# Editing a nanobody against a Thermoprotei PIN-domain protein

The target, a PIN-domain nucleic acid-binding protein from Thermoprotei: MRVVVDASVVVKWAVPEPYSQEARKLRNDHLLGRVKAVAPPCLWLEVASALREYVIRGVLPNDKALTAAELLYQTEVEIEEVDPRQVLATALKHGVTTYDAAYVYLAEKHNTLLYTADEKLLKHPKARHIKDY

The starting nanobody: QVQLQESGGGLVQAGGSLRLSCTYSGQLSGFALIGWFRQAPGKERETVATILNYMGDPQYADAVKGRFTISRDNAKDTVYLEMNSLKPEDTAVYYCASTNGSSYYPGVSNWGQGTQVTVSS

This is the structural model for those sequences.
Amino acid sequence: MRVVVDASVVVKWAVPEPYSQEARKLRNDHLLGRVKAVAPPCLWLEVASALREYVIRGVLPNDKALTAAELLYQTEVEIEEVDPRQVLATALKHGVTTYDAAYVYLAEKHNTLLYTADEKLLKHPKARHIKDY
Amino acid sequence: QVQLQESGGGLVQAGGSLRLSCTYSGQLSGFALIGWFRQAPGKERETVATILNYMGDPQYADAVKGRFTISRDNAKDTVYLEMNSLKPEDTAVYYCASTNGSSYYPGVSNWGQGTQVTVSS
Repeated sequence: MRVVVDASVVVKWAVPEPYSQEARKLRNDHLLGRVKAVAPPCLWLEVASALREYVIRGVLPNDKALTAAELLYQTEVEIEEVDPRQVLATALKHGVTTYDAAYVYLAEKHNTLLYTADEKLLKHPKARHIKDY
Repeated sequence: QVQLQESGGGLVQAGGSLRLSCTYSGQLSGFALIGWFRQAPGKERETVATILNYMGDPQYADAVKGRFTISRDNAKDTVYLEMNSLKPEDTAVYYCASTNGSSYYPGVSNWGQGTQVTVSS
């Protein structure tokens, strides 16, 4: 079974934050082969951006952020290329940014759920808050 | 490559306790899960408890939460399962197992031989 994950979920796989237990359950299901975590190519830059924000806010030391990034890359979330024209159509249809639309597009394409901790994405019918995993 | 050996199984009365040990050799990836699975007679093998090699982070099946504790001693390359408040339903062959740490080859890739746990009423 495929599920779409965004950076707000993936970062919680290596950093203790609210809903880390639910996010880590999804991580373990991915590692055990019970689900296939899928994301568009922008995932890893968004994960890096989220880790950078933790460093700026004093939550995480530099070396810990670099280690977390390497570890998260090693989970090998399935990166699926997306057609930018279809992503744009999705963004316009749902009133979201094109970066958010890439995740929504994949969830629609696979007829599956997008798990996220980002409240702005929860308006979409395929989106679920990671707390409900 | 990774070789796993269980010990500590046996016969115990309901309400009793056991400690299982799993010694592993070879290199576990930092993102490998290692832990315990069980198979009761006539049932499918199920996950009991896992721990992530890199950071710990125990996870438990609902049926064992609050009764079982997984822990690790990295100096001895050993993973433990402390089983308390045992029930007859916990009777199974318990396997130590690990993943490769990669979704490319999902699932358990290394299994121990199993150790029998029998809980009598």

The site is mostly helical. Target L31, L32 and L71 offer hydrophobic surface, bordered by basic R24, R27 and R34 and acidic E70 and E76, with G33, R34 and E76 in loops. All structures and binding effects here are computed, not measured.

Numbering is sequential along each chain and follows no antibody scheme. Every edit is in the binder, and each design is built on and compared with the current lead, initially the starting nanobody.

## Design 1: G30R, Y54F, Y104R

In the computational screen, G to R at position 30, Y to F at position 54 and Y to R at position 104 are predicted to leave binding about unchanged. Before and after, position 30 in CDR1 only grazes target L71, and position 104 in CDR3 only grazes target E76. Either ring at CDR2 position 54 rests on L71, suggesting that the hydroxyl is dispensable. The starting nanobody remains the current lead.

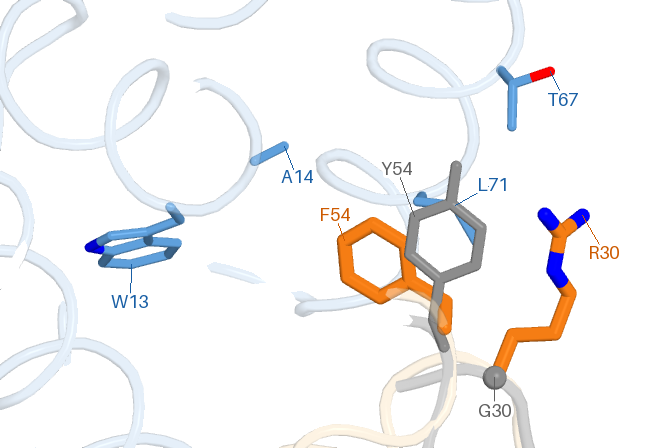
Binder edits Y54F and G30R near target W13, A14, T67 and L71, with old side chains gray, new ones orange and target residues blue. The close-ups each come from a single predicted structure, whose polar contacts are dashed; the discussion ignores those that don't recur across predictions.

## Design 2: S102E, P106R, G107Y

For binding to the target, S to E at position 102, P to R at position 106 and G to Y at position 107 are predicted to be detrimental. In the current lead's CDR3, S102 hydrogen-bonds to target E76, P106 lies against target G33, and G107 forms a backbone hydrogen bond with target L31. The variant has no reliable placement, perhaps because bulky side chains crowd this close approach, and is discarded.

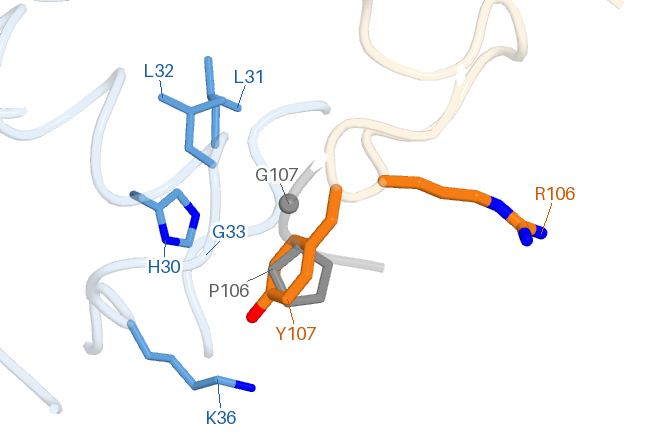
Binder edits G107Y and P106R beside target H30, L31, L32 and G33.

## Design 3: F31M, L33A, Y104F

With F to M at position 31, L to A at position 33 and Y to F at position 104, predicted engagement fades. In CDR1, F31 originally contacts target R27, L31, L71 and T75, while L33 covers target N28, L31 and L32. The new contacts are uncertain, but alanine may leave those leucines poorly covered. The edits are dropped.

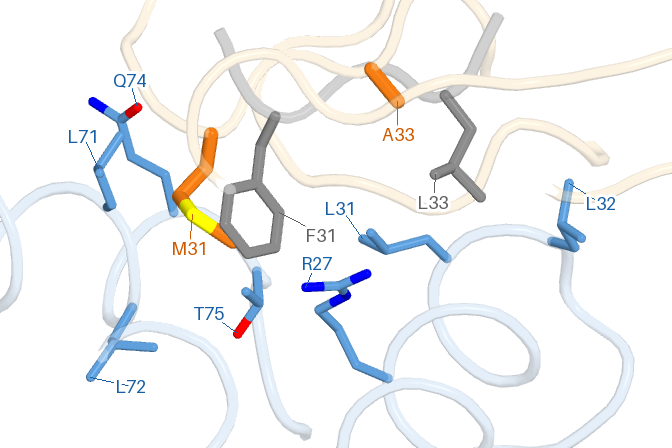
Binder edits F31M and L33A with target R27, L31, L32 and L71.

## Design 4: L33N, T99I, S102K

Combining L to N at position 33, T to I at position 99 and S to K at position 102 is a predicted loss for binding. T99 in CDR3 only brushes target L31 and L32, so a polar replacement for L33, or losing the S102 hydrogen bond, seems a likelier cause. No dependable complex emerges, and the current lead stays.

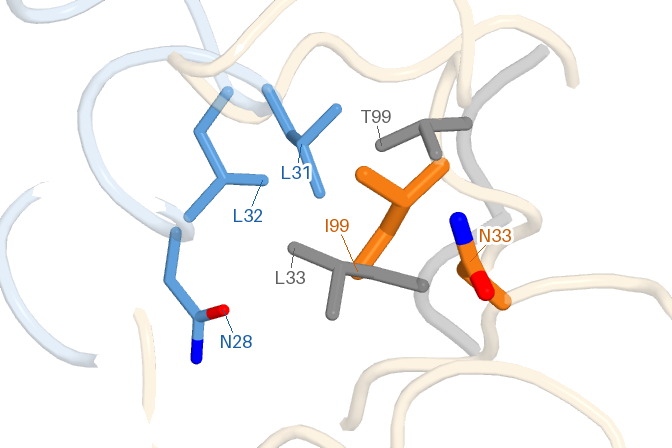
Binder edits L33N and T99I, overlaid on the earlier pose, near target N28, L31 and L32.

## Design 5: F31Y, L33E, S102G

Put simply, F to Y at position 31, L to E at position 33 and S to G at position 102 are expected to make the binder stick less tightly. Its placement is unresolved. A carboxylate where L33 meets target leucines is plausibly costly, and glycine lacks the hydroxyl that reaches target E76. None is kept.

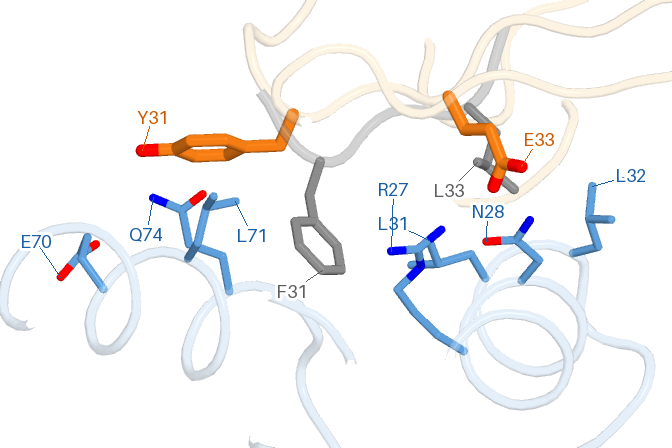
Binder edits F31Y and L33E, overlaid on the earlier pose, near target N28, L31, L32 and L71.

## Design 6: Y54R, D57L, G107Q

The screen predicts that Y to R at position 54, D to L at position 57 and G to Q at position 107 weaken binding. D57 in CDR2 forms salt bridges with target R24 and R27, which leucine cannot make. The ring against target L71 and the CDR3 glycine also go, so the cause is ambiguous. The variant lacks a trustworthy pose and is set aside.

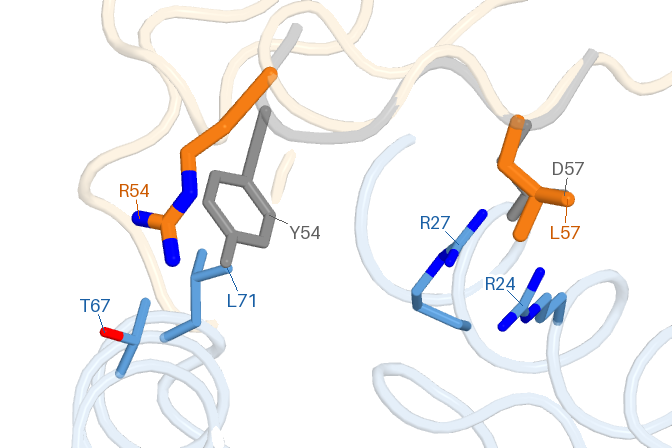
Binder edits D57L and Y54R, overlaid on the earlier pose, near target R24, R27, T67 and L71.

## Design 7: L52M, Y54F, S102R

For modelled binding, L to M at position 52, Y to F at position 54 and S to R at position 102 are detrimental. L52 in CDR2 only skims target R27 and L31, and F54 is tolerated in design 1. With the new geometry uncertain, the contacts do not explain the decline. The current lead stands.

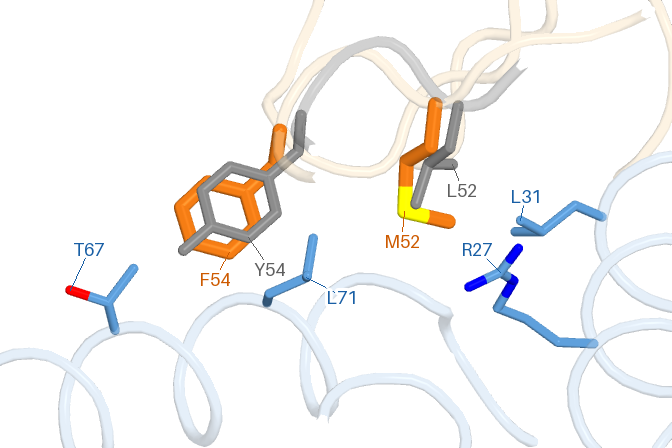
Binder edits Y54F and L52M with target R27, L31, T67 and L71.

## Design 8: G30R, F31V, S102R

With G to R at position 30, F to V at position 31 and S to R at position 102, predicted engagement intensifies. R30 forms a salt bridge with target E70 and lies against L71. The smaller V31 gives up target R27 and L31 and sits on L71, Q74 and T75. R102 only grazes target E76, losing serine's hydrogen bond. Elsewhere, binder L52 settles against target R27, M55 reaches L71, and the S103 backbone bonds to E76.

R30 makes no salt bridge in design 1, so the smaller neighbor may let CDR1 sit differently, although no design isolates this effect. This design becomes the current lead.

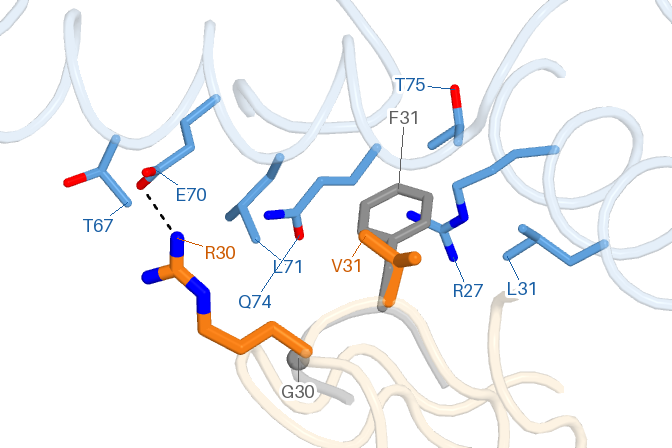
Binder edits F31V and G30R with target E70, L71, Q74 and T75.

## Design 9: L52R, Y54R, R102L

Combining L to R at position 52, Y to R at position 54 and R to L at position 102 is a large predicted loss. L52 and Y54 rest on target R27 and L71, respectively. Arginines there would bring positive charge to a basic and hydrophobic surface, though no credible pose confirms this explanation. The edits are dropped.

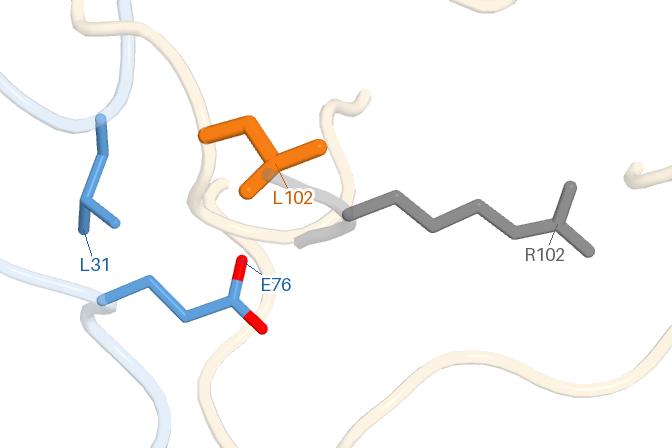
Binder edit R102L, overlaid on the earlier pose, near target L31 and E76.

## Design 10: S103A, P106L, V108M

In short, S to A at position 103, P to L at position 106 and V to M at position 108 are expected to loosen binding greatly. Alanine removes a hydroxyl that bonds to target E76, and leucine replaces the rigid ring against target G33, while V108 has little contact to lose. Altered CDR3 shape may be responsible, but the variant cannot be placed reliably and is not kept.

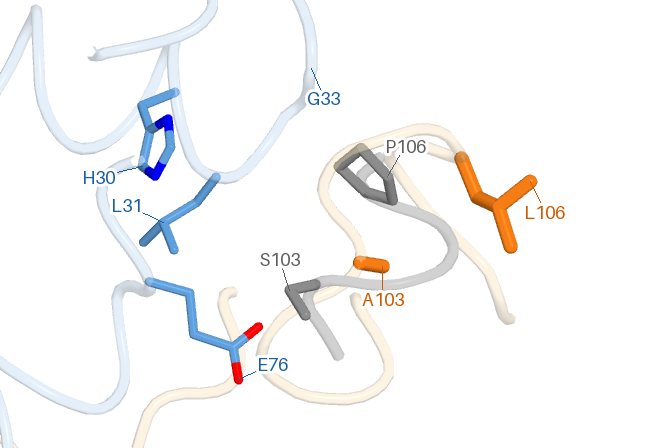
Binder edits S103A and P106L, overlaid on the earlier pose, near target H30, L31, G33 and E76.

## Design 11: L52P, P58S, P106E

In the screen, L to P at position 52, P to S at position 58 and P to E at position 106 are predicted to weaken binding sharply. The side chains against target R27 and G33 are replaced, while P58 has no stable target contact. Each edit adds or removes a proline, which could reshape CDR2 and CDR3. The complex is unresolved, and design 8 remains the current lead.

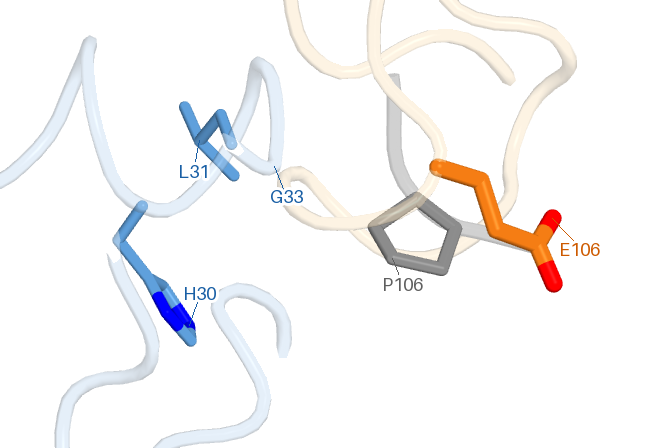
Binder edit P106E, overlaid on the earlier pose, near target H30, L31 and G33.

## Design 12: Y54F, P58I, S103G

For predicted binding, Y to F at position 54, P to I at position 58 and S to G at position 103 are highly beneficial. F54 keeps target L71 and adds T67, whereas I58, like proline, makes no lasting contact. G103 trades serine's contacts with target E76 for a backbone-to-backbone hydrogen bond with T75. Binder R102 now forms a salt bridge with E76, Y104 rests against that glutamate, and framework F37 meets target L32.

Glycine's flexibility may let its neighbors close around E76, but the gain belongs to the edits together. This design becomes the current lead.

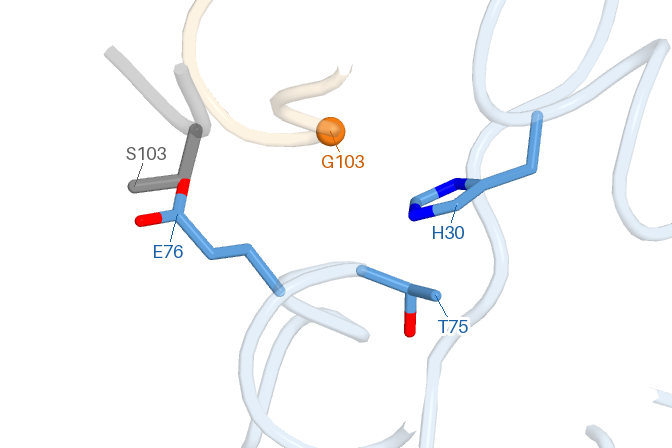
Binder edit S103G, with the old binder overlaid on the new pose, near target H30, T75 and E76.

## Design 13: D57G, P106Q, G107V

With D to G at position 57, P to Q at position 106 and G to V at position 107, predicted engagement fades steeply. Glycine cannot pair with target R24 and R27, and branched valine may disturb the backbone bond to target L31. No convincing pose remains, and the edits are discarded.

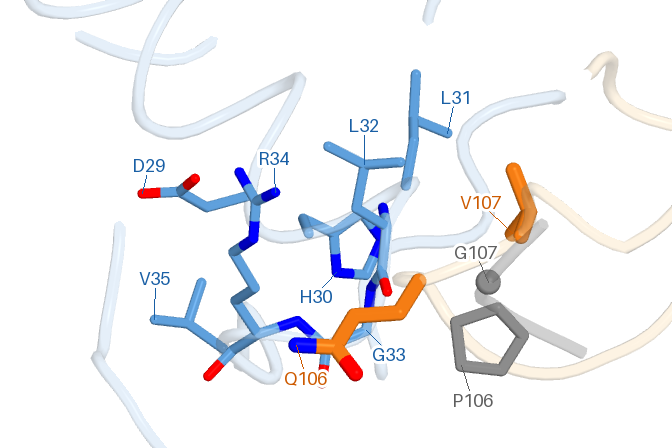
Binder edits G107V and P106Q, overlaid on the earlier pose, near target L31, L32, G33 and R34.

## Design 14: V31F, P106L, G107I

Combining V to F at position 31, P to L at position 106 and G to I at position 107 is a large computed loss. V31 contacts target L71 and Q74, but phenylalanine fits there in the starting nanobody, so suspicion falls more on the CDR3 pair facing target G33 and L31. The new contacts are undetermined, and the current lead stays.

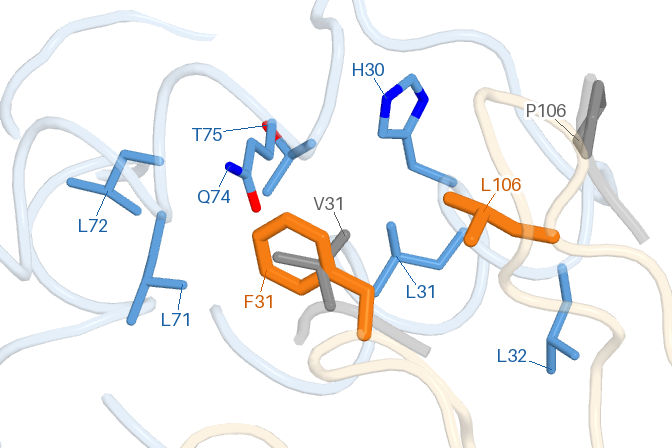
Binder edits V31F and P106L with target L31, L32, L71 and Q74.

## Design 15: V31S, Q59D, G107I

Put simply, V to S at position 31, Q to D at position 59 and G to I at position 107 are expected to make the binder stick far less tightly. Q59 in CDR2 only skirts target Q21, R24, K25 and N28. Less hydrophobic cover for target L71, or crowding at binder position 107, may matter more. The variant has no clear pose and is dropped.

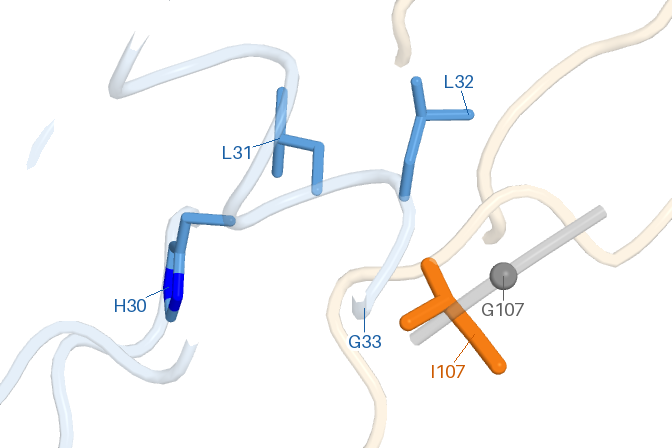
Binder edit G107I beside target H30, L31, L32 and G33.

## Design 16: R30F, L52Q, G103I

The screen predicts that R to F at position 30, L to Q at position 52 and G to I at position 103 greatly weaken binding. F30 lies against target T67, E70 and L71 without the salt bridge, and Q52 still meets target R27. I103 exchanges the bond to target T75 for packing and a backbone bond with E76, while binder R102 loses its salt bridge and Y104 its packing there. Added packing apparently does not replace the charge pairs. The current lead stands.

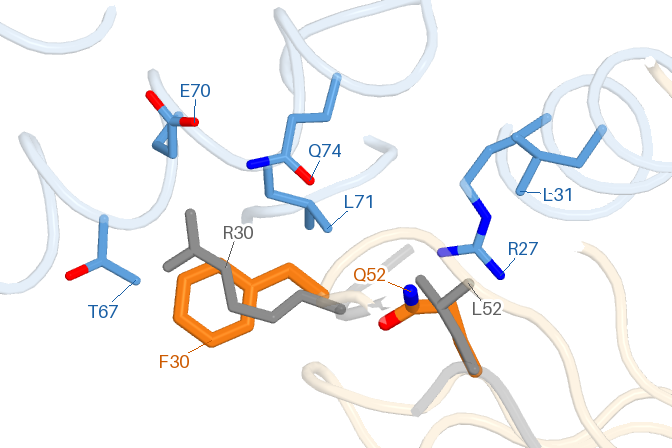
Binder edits R30F and L52Q with target R27, T67, E70 and L71.

## Design 17: R30G, Y104D, P106N

For modelled binding, R to G at position 30, Y to D at position 104 and P to N at position 106 are detrimental. The salt bridge to target E70 disappears, D104 leaves target E76 for a backbone bond with G33, and N106 only brushes target L32 and G33. Binder G103 loses target T75, and the G107 bond moves from target L31 to L32, suggesting that CDR3 slips. The edits are not kept.

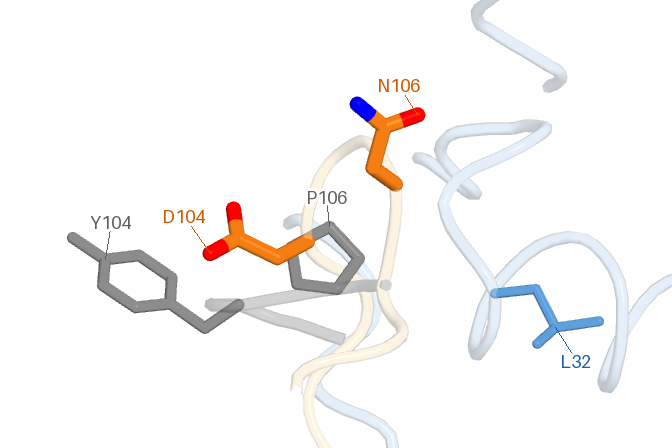
Binder edits Y104D and P106N, with the old binder overlaid on the new pose, near target L32.

## Design 18: L33G, R102M, Y104L

With L to G at position 33, R to M at position 102 and Y to L at position 104, predicted engagement falls sharply. The edits remove the side chain covering target N28, L31 and L32, along with the charge and ring against target E76. Any of these could contribute, and the variant, lacking a reliable placement, is discarded.

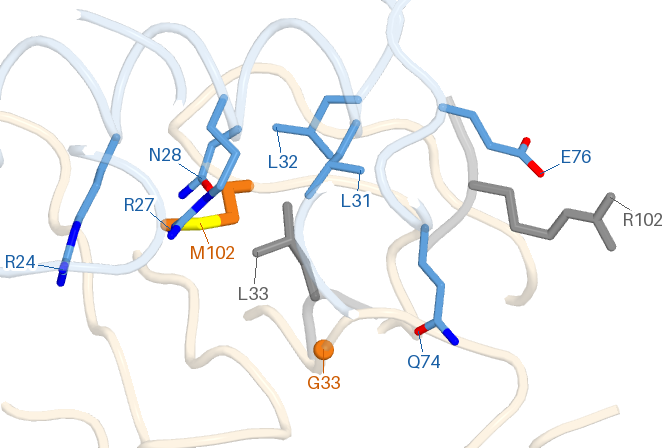
Binder edits R102M and L33G, overlaid on the earlier pose, near target N28, L31, L32 and E76.

## The final design and what the target favors

Design 12 is the best overall: QVQLQESGGGLVQAGGSLRLSCTYSGQLSRVALIGWFRQAPGKERETVATILNFMGDIQYADAVKGRFTISRDNAKDTVYLEMNSLKPEDTAVYYCASTNGRGYYPGVSNWGQGTQVTVSS

It carries R30, V31 and R102 from design 8 and adds F54, I58 and G103. It is predicted to bind far better than the start, with moderate confidence in the modelled interface.

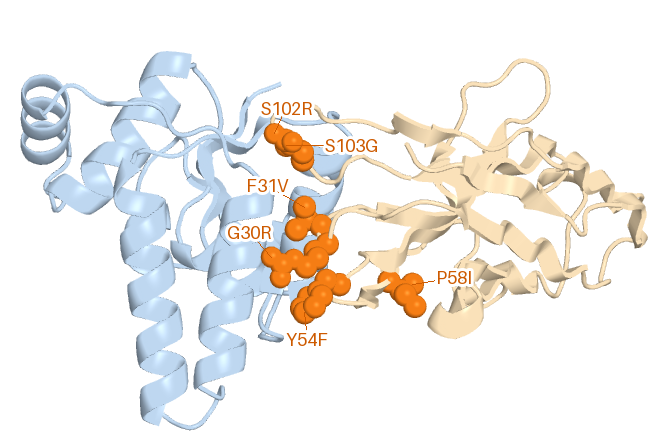
The final complex, with the target pale blue, the binder pale orange and side chains that differ from the start as orange spheres.

Because the edits come in groups, preferences at single positions are inferences. The predictions favor hydrophobic cover for the target's leucines: binder L33 and F37 around target L31 and L32, and compact V31, aromatic F54 and M55 around L71. They favor complementary charges nearby, with binder R30 at target E70, R102 at E76, and D57 at R24 and R27. Binder L52 also rests on R27, and framework T47 hydrogen-bonds to target R34.

In CDR3, the predictions favor glycines at positions 103 and 107 for backbone bonds to target T75 and L31, tyrosine at 104 against E76, and proline at 106 against G33. They disfavor combinations that put a small or polar residue at binder position 33, place arginine at 52 or 54, remove the acid at 57, replace P106 or enlarge G107.